The target is a DUF3860 domain-containing protein from Archaea, possibly a single domain of it.

Target sequence: MRGTNSRWEYRRIVALIRGRVDKSSCNTRDIITYMRKEFGHETKPYELEKALVRCERIHRVGSVDLDGEEVTVWISEWDPEFKDNVLLG

Starting nanobody (VHH) binder, numbered sequentially along the chain: EVQLVESGGGLVKPGGSLRLSCAASGFTVSTLSMAWFRQAPGKEREFVSAIRRSGSRMYADSVKGRFTISRDNAKNSLYLQMNSLRAEDTAVYYCAATEIESAWIIKPRRFDYWGQGTLVTVSS

Folding the sequences together gives this model.
Amino acid sequence: MRGTNSRWEYRRIVALIRGRVDKSSCNTRDIITYMRKEFGHETKPYELEKALVRCERIHRVGSVDLDGEEVTVWISEWDPEFKDNVLLG
Amino acid sequence: EVQLVESGGGLVKPGGSLRLSCAASGFTVSTLSMAWFRQAPGKEREFVSAIRRSGSRMYADSVKGRFTISRDNAKNSLYLQMNSLRAEDTAVYYCAATEIESAWIIKPRRFDYWGQGTLVTVSS
């Protein structure tokens, strides 16, 4: 069983999410699945997106269709695709 | 050995439809991210559409609402349904696959495996 969330645990969770996006771009559902699968942590979409908007070096790059639903794609400034997709317009 | 073989190209009038197929061997289509690219004469190869392992789909703005990407695990194939075709859709269409797991990949250099292409000509 995972413990309950705290302010310290929150910062750790945000760091894990940012670290995952640093490796390769992710949509919101990718991150939810990652946190559940790797750490057993349930992440609600609204809270996750709120955190991602405030994350250092993390940006929205677009959206994709997943089962008829539009899902935001997040990318890190460290991602090779960031320069090609955000800086080039 | 990974192989991709496109088919279904041809001559079609504007407003018409075609369905492209890409038969895959050496891997299961749901285990890699796959995409369609196209190249018109004198132009660089450009992104058309992609589908990831997760089933999320991407489309170039120029084809949204007209083209649909899909895959069929039973036939181990990728498809591109092209509706409302226009003259500017004329190109050689390529099927491609990548082991990269990024959610946003639109550059040809990121794809490891390519088919030979199938020609689509849209002309009145």

All structures and binding outcomes here are computed predictions, not measurements.

## Design 1: R52K

The mutation R52K, in the binder's CDR2, is expected to hurt binding. In the starting sequence, R52 forms a salt bridge with target D30, but with lysine there the model cannot place the binder reliably. Lysine keeps the positive charge, which suggests that the reach or hydrogen-bonding geometry of arginine also matters. The start remains the parent sequence, the best so far, on which the next design is built and against which it is judged.

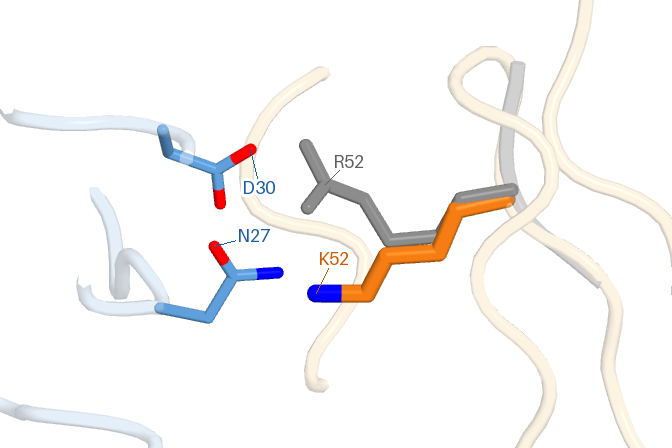
R52K is overlaid on the parent pose near target N27 and D30, with the old side chain gray, the new one orange and target residues blue. Only one of the repeated predictions is pictured each time, with dashes for its possible hydrogen bonds; some don't hold up in repeat predictions, and the text doesn't count them.

## Design 2: S102T and I106T

Together, the CDR3 mutations S102T and I106T are predicted to be damaging. Binder S102 only grazes target S24 and S25, and binder I106 only grazes target N85. The variant has no dependable pose, and such light contacts neither explain the result nor single out one mutation.

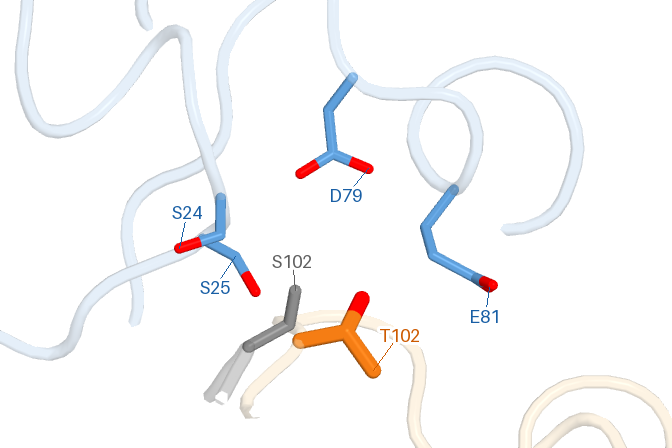
S102T is overlaid on the parent pose beside target S24, S25, D79 and E81.

## Design 3: E101M and S102M

With E101M and S102M in CDR3, the nanobody is less likely to bind, by the model. Both original residues brush target S24, and binder S102 also brushes target S25. No clear binding mode emerges for the variant. Two long, nonpolar side chains may be a poor match for this polar edge of the site.

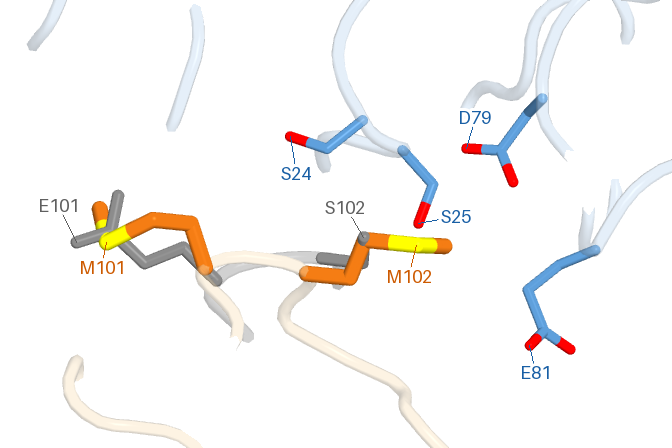
E101M and S102M are superimposed on the parent pose near target S24, S25, D79 and E81.

## Design 4: W104F and R110K

Pairing W104F with R110K, both in CDR3, is expected to hurt. Binder W104 lies against target V61, G62, V73 and N85, and hydrogen-bonds to target N85 and, through its backbone, S25. Binder R110 rests on target E81 and forms a salt bridge with it.

The mutations are conservative, yet the modelled complex becomes uncertain. Phenylalanine is smaller than tryptophan and lacks its ring NH, while lysine lacks the flat guanidinium group of arginine. Either loss could be responsible.

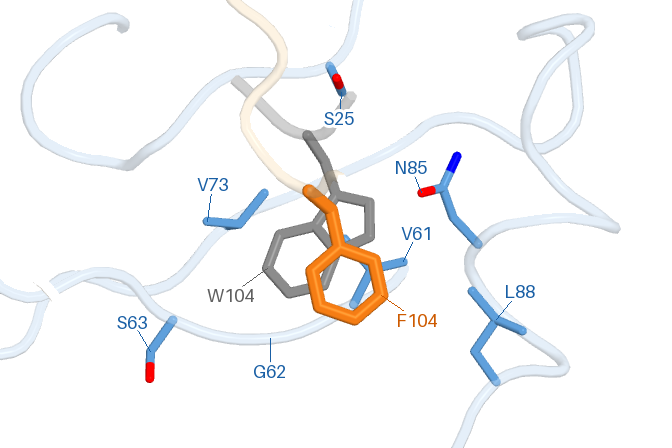
W104F is shown among target residues including S25, V61, G62, V73 and N85.

## Design 5: S54D and E101D

The combination of S54D in CDR2 and E101D in CDR3 is predicted to be strongly advantageous. Binder S54 has only a glancing contact with target L66, whereas D54 sits near target D30, a pairing of like charges that is normally unfavorable. Binder residue 101 skims target S24 both before and after.

These contacts do not explain the gain. Elsewhere, binder A103 now packs against target N27 and V73, so CDR3 may be seated better, though neither mutation can be credited alone. Both are carried into the new parent sequence.

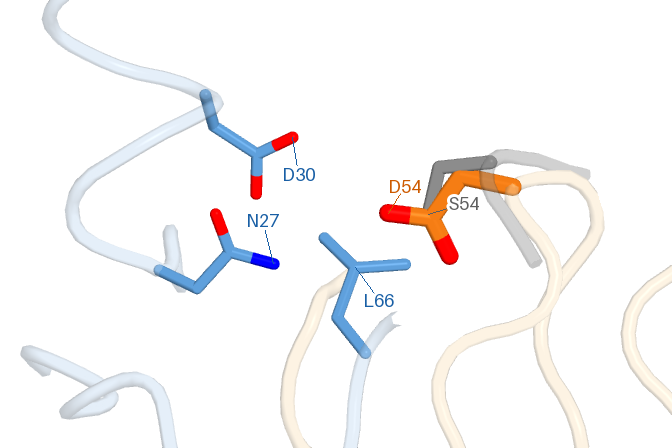
S54D is shown with target N27, D30 and L66.

## Design 6: R52H and K107H

Introducing R52H in CDR2 and K107H in CDR3 is expected to hurt badly. In the parent sequence, R52 pairs with target D30 despite the nearby positive charge of target R20, and binder K107 leans on target D84. The variant cannot be placed with confidence. Histidine is shorter than arginine and mostly neutral, so loss of the salt bridge is a plausible cause, although the two mutations are not separated here.

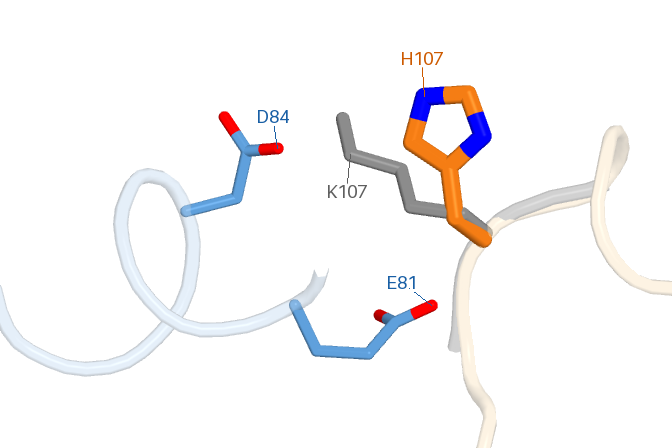
K107H is overlaid on the parent pose next to target E81 and D84.

## Design 7: R109S

The single CDR3 mutation R109S is expected to help. Although binder R109 forms a salt bridge with target D84 in the starting complex, in the parent sequence it merely grazes target P80. Serine makes no consistent target contact, but binder K107 gains a hydrogen bond to the backbone of target P80. Removing a bulky, little-used side chain may let the neighboring residues settle closer. R109S joins the parent sequence.

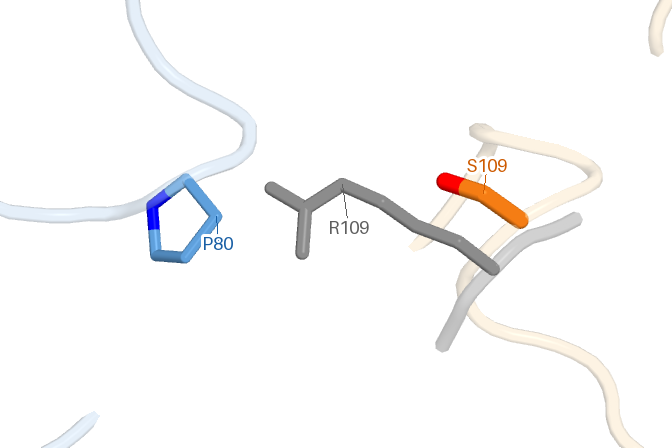
R109S is shown beside target P80.

## Design 8: W104I and K107G

By the model, W104I and K107G in CDR3 make the nanobody much less likely to bind. Binder W104 covers target V61, G62 and V73. Binder K107 hydrogen-bonds to target P80 and E81 and forms a salt bridge with target D84. Trimming both side chains leaves no convincing pose, perhaps because isoleucine covers less surface and glycine loosens the loop.

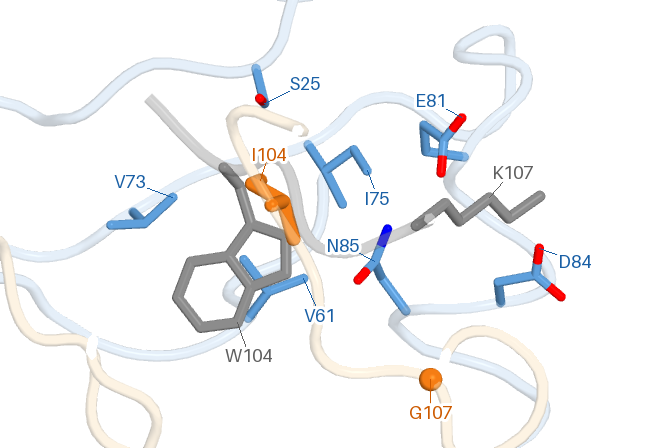
W104I and K107G appear with target residues including V61, V73, E81 and D84.

## Design 9: K107N

On its own, K107N in CDR3 is predicted to be tolerated, with essentially no change. Asparagine keeps the backbone hydrogen bond to target E81 but gives up the lysine's packing, its hydrogen bond to target P80 and its salt bridge with target D84. The positive charge therefore seems dispensable, possibly because an ion pair near solvent gains little over hydration. The parent sequence keeps K107.

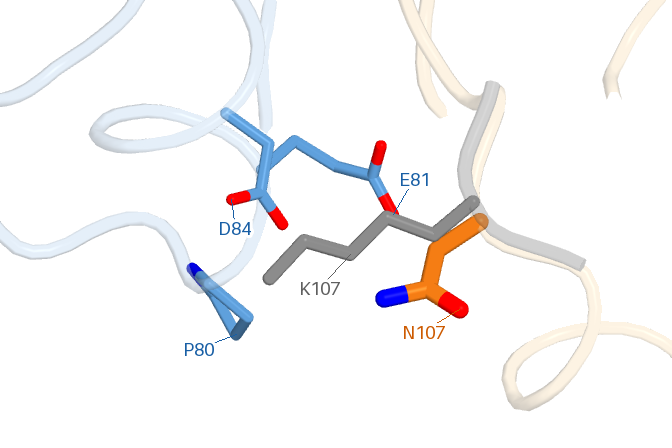
K107N is shown with target P80, E81 and D84.

## Design 10: R57N and I106Y

Combining R57N in CDR2 with I106Y in CDR3 is predicted to be severely damaging. Binder R57 holds target D65 through both a backbone-to-backbone hydrogen bond and a salt bridge. Binder I106 touches target N85 and makes a backbone hydrogen bond to target E81. The variant's placement is unreliable. Asparagine cannot keep the salt bridge, and tyrosine may be too bulky for its position, so either could contribute.

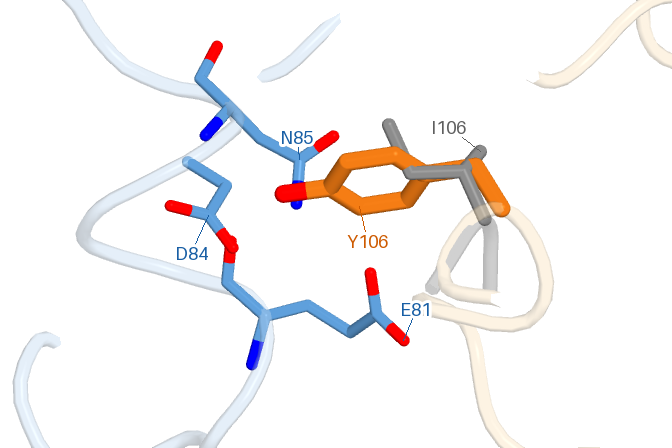
I106Y is superimposed on the parent pose near target E81, D84 and N85.

## Design 11: R52S and W104L

The mutations R52S in CDR2 and W104L in CDR3 are expected to hurt greatly. They remove both the charge that pairs with target D30 and the broad ring that lies over target V61, G62 and V73. The model finds no trustworthy arrangement, probably because both loops lose an anchor at once.

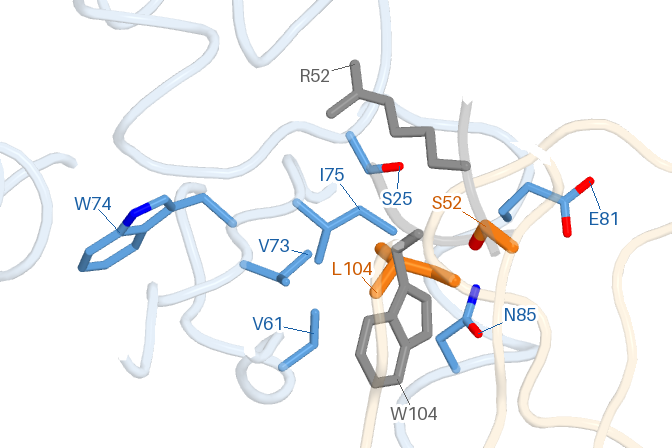
W104L and R52S are shown with target residues including S25, V61, V73 and N85.

## Design 12: I106T and K107H

With I106T and K107H together in CDR3, the nanobody is more likely to bind, by the model. Threonine gives up the isoleucine's packing on target N85 and adds a hydrogen bond to target E81, whose carboxylate is a good partner for a hydroxyl group. Histidine loses the lysine's links to target P80 and D84 but still rests on target E81. Both positions keep their backbone hydrogen bonds to that glutamate.

Binder W104 now also packs against target E81, and binder R110 trades contact with target P80 for a salt bridge with target D79. Both mutations enter the parent sequence. Each appeared in an unfavorable pair, in designs 2 and 6, which suggests that the partner mutation or the surrounding sequence was the problem there.

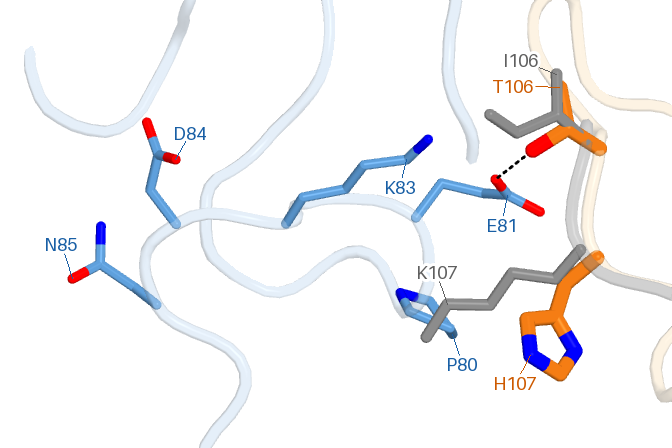
I106T and K107H are shown with target P80, E81, K83, D84 and N85.

## Design 13: A103L and H107V

The CDR3 pair A103L and H107V is predicted to be highly damaging. Binder A103 pairs backbone to backbone with target S25 and fits against target C26, N27 and V73, while binder H107 lies on target E81. No well-defined complex is predicted for the variant. Leucine may be too large for the alanine's niche and push the backbones apart, but the valine could also be at fault.

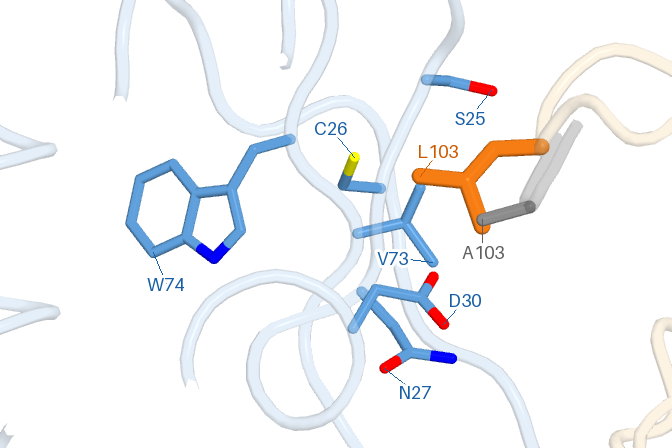
A103L is overlaid on the parent pose among target residues including S25, C26, N27 and V73.

## Design 14: E99L and T106I

Adding E99L while reverting position 106 with T106I, both in CDR3, is expected to hurt substantially. Binder residue 99 has no persistent target contact in either form. At binder position 106, both hydrogen bonds to target E81 disappear, and isoleucine just brushes target N85.

Binder W104 also loses its packing on target E81, binder H107 its backbone bond to the same residue, and binder R110 its salt bridge with target D79. The pattern suggests that T106 helps organize this region, though E99L may also disturb the loop from within.

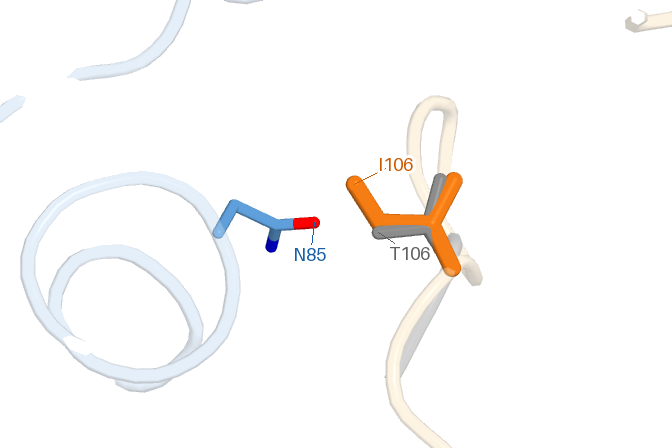
T106I is shown near target N85, with the parent binder laid onto the new pose.

## Design 15: S56L and M58V

By the model, a nanobody with S56L and M58V in CDR2 is far less likely to bind. Binder S56 sits against target V64 and L66, and binder M58 also reaches target V64. The variant has no reliable pose, even though both new side chains are nonpolar like this patch. Shape may be the reason: leucine could crowd the target strand, and valine could fall short of it.

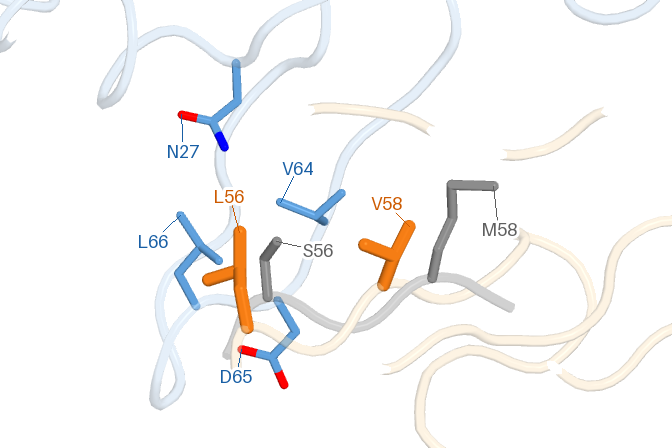
S56L and M58V appear with target N27, V64, D65 and L66.

## Design 16: W104I

Made alone, the CDR3 mutation W104I is predicted to be very damaging. Isoleucine keeps the backbone hydrogen bond to target S25 and touches target V61, V73 and N85, but loses the tryptophan's contacts with target G62 and E81. Binder A103 shifts its packing from target N27 and V73 to S25, and binder M58 leaves target V64.

This design isolates the cost of replacing the tryptophan. Its broad ring appears to help position the wider interface, which fits the outcomes of designs 4, 8 and 11.

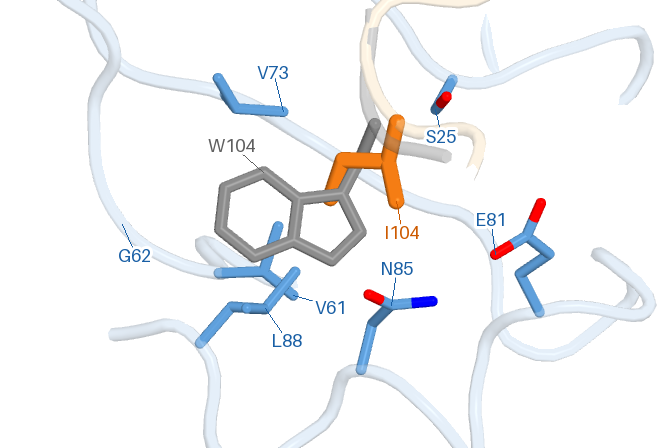
W104I is shown among target residues including S25, V61, G62, V73, E81 and N85.

## Design 17: S56A and W104I

Making S56A in CDR2 alongside W104I in CDR3 is expected to hurt severely. Alanine preserves the serine's packing on target V64 and L66. Isoleucine again misses target G62 and E81, despite picking up packing on target S25, I75 and N85. Binder A103 loses target N27 and V73, and binder R110 loses its salt bridge with target D79. Given design 16, W104I is probably enough to explain the result, and the parent sequence is unchanged.

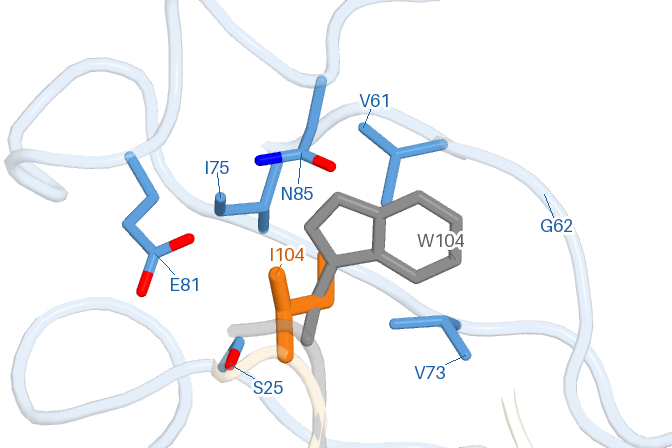
W104I is shown with target residues including S25, V61, V73, I75 and N85.

## What the target wants from a binder

The best sequence overall is design 12, which carries S54D, E101D, I106T, K107H and R109S. Its interface is confidently predicted, and by the model it is far more likely to bind than the start.

Final sequence: EVQLVESGGGLVKPGGSLRLSCAASGFTVSTLSMAWFRQAPGKEREFVSAIRRDGSRMYADSVKGRFTISRDNAKNSLYLQMNSLRAEDTAVYYCAATEIDSAWITHPSRFDYWGQGTLVTVSS

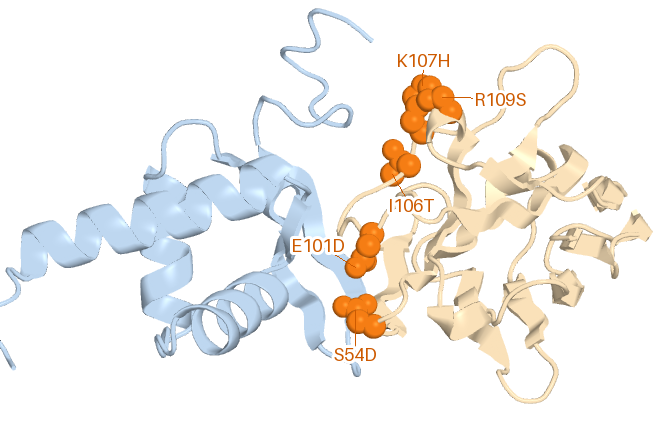
The whole final complex is shown with the target pale blue, the binder pale orange and the side chains that differ from the start as orange spheres.

In CDR3, the predictions favor tryptophan at 104, spread over target V61, G62 and V73, next to a small alanine at 103 whose backbone pairs with target S25. For the target's acidic loop at D79 and E81, they favor binder T106 with H107, supported by the salt bridges of binder R110. Positive charge is not needed everywhere near this loop: binder position 107 tolerates asparagine, and 109 does better as serine.

In CDR2, the predictions favor arginine at 52 facing target D30. They also support keeping binder R57 against target D65, and a small residue at 56 with methionine at 58 along the target's V64 and L66 patch, although that evidence comes from paired mutations. The aspartates at binder positions 54 and 101 are favored together, for reasons their own contacts do not reveal.

The clearest changes to avoid are shrinking binder W104 and replacing binder R52, even with lysine. More tentatively, the predictions disfavor larger side chains at binder positions 56, 102, 103 and 106.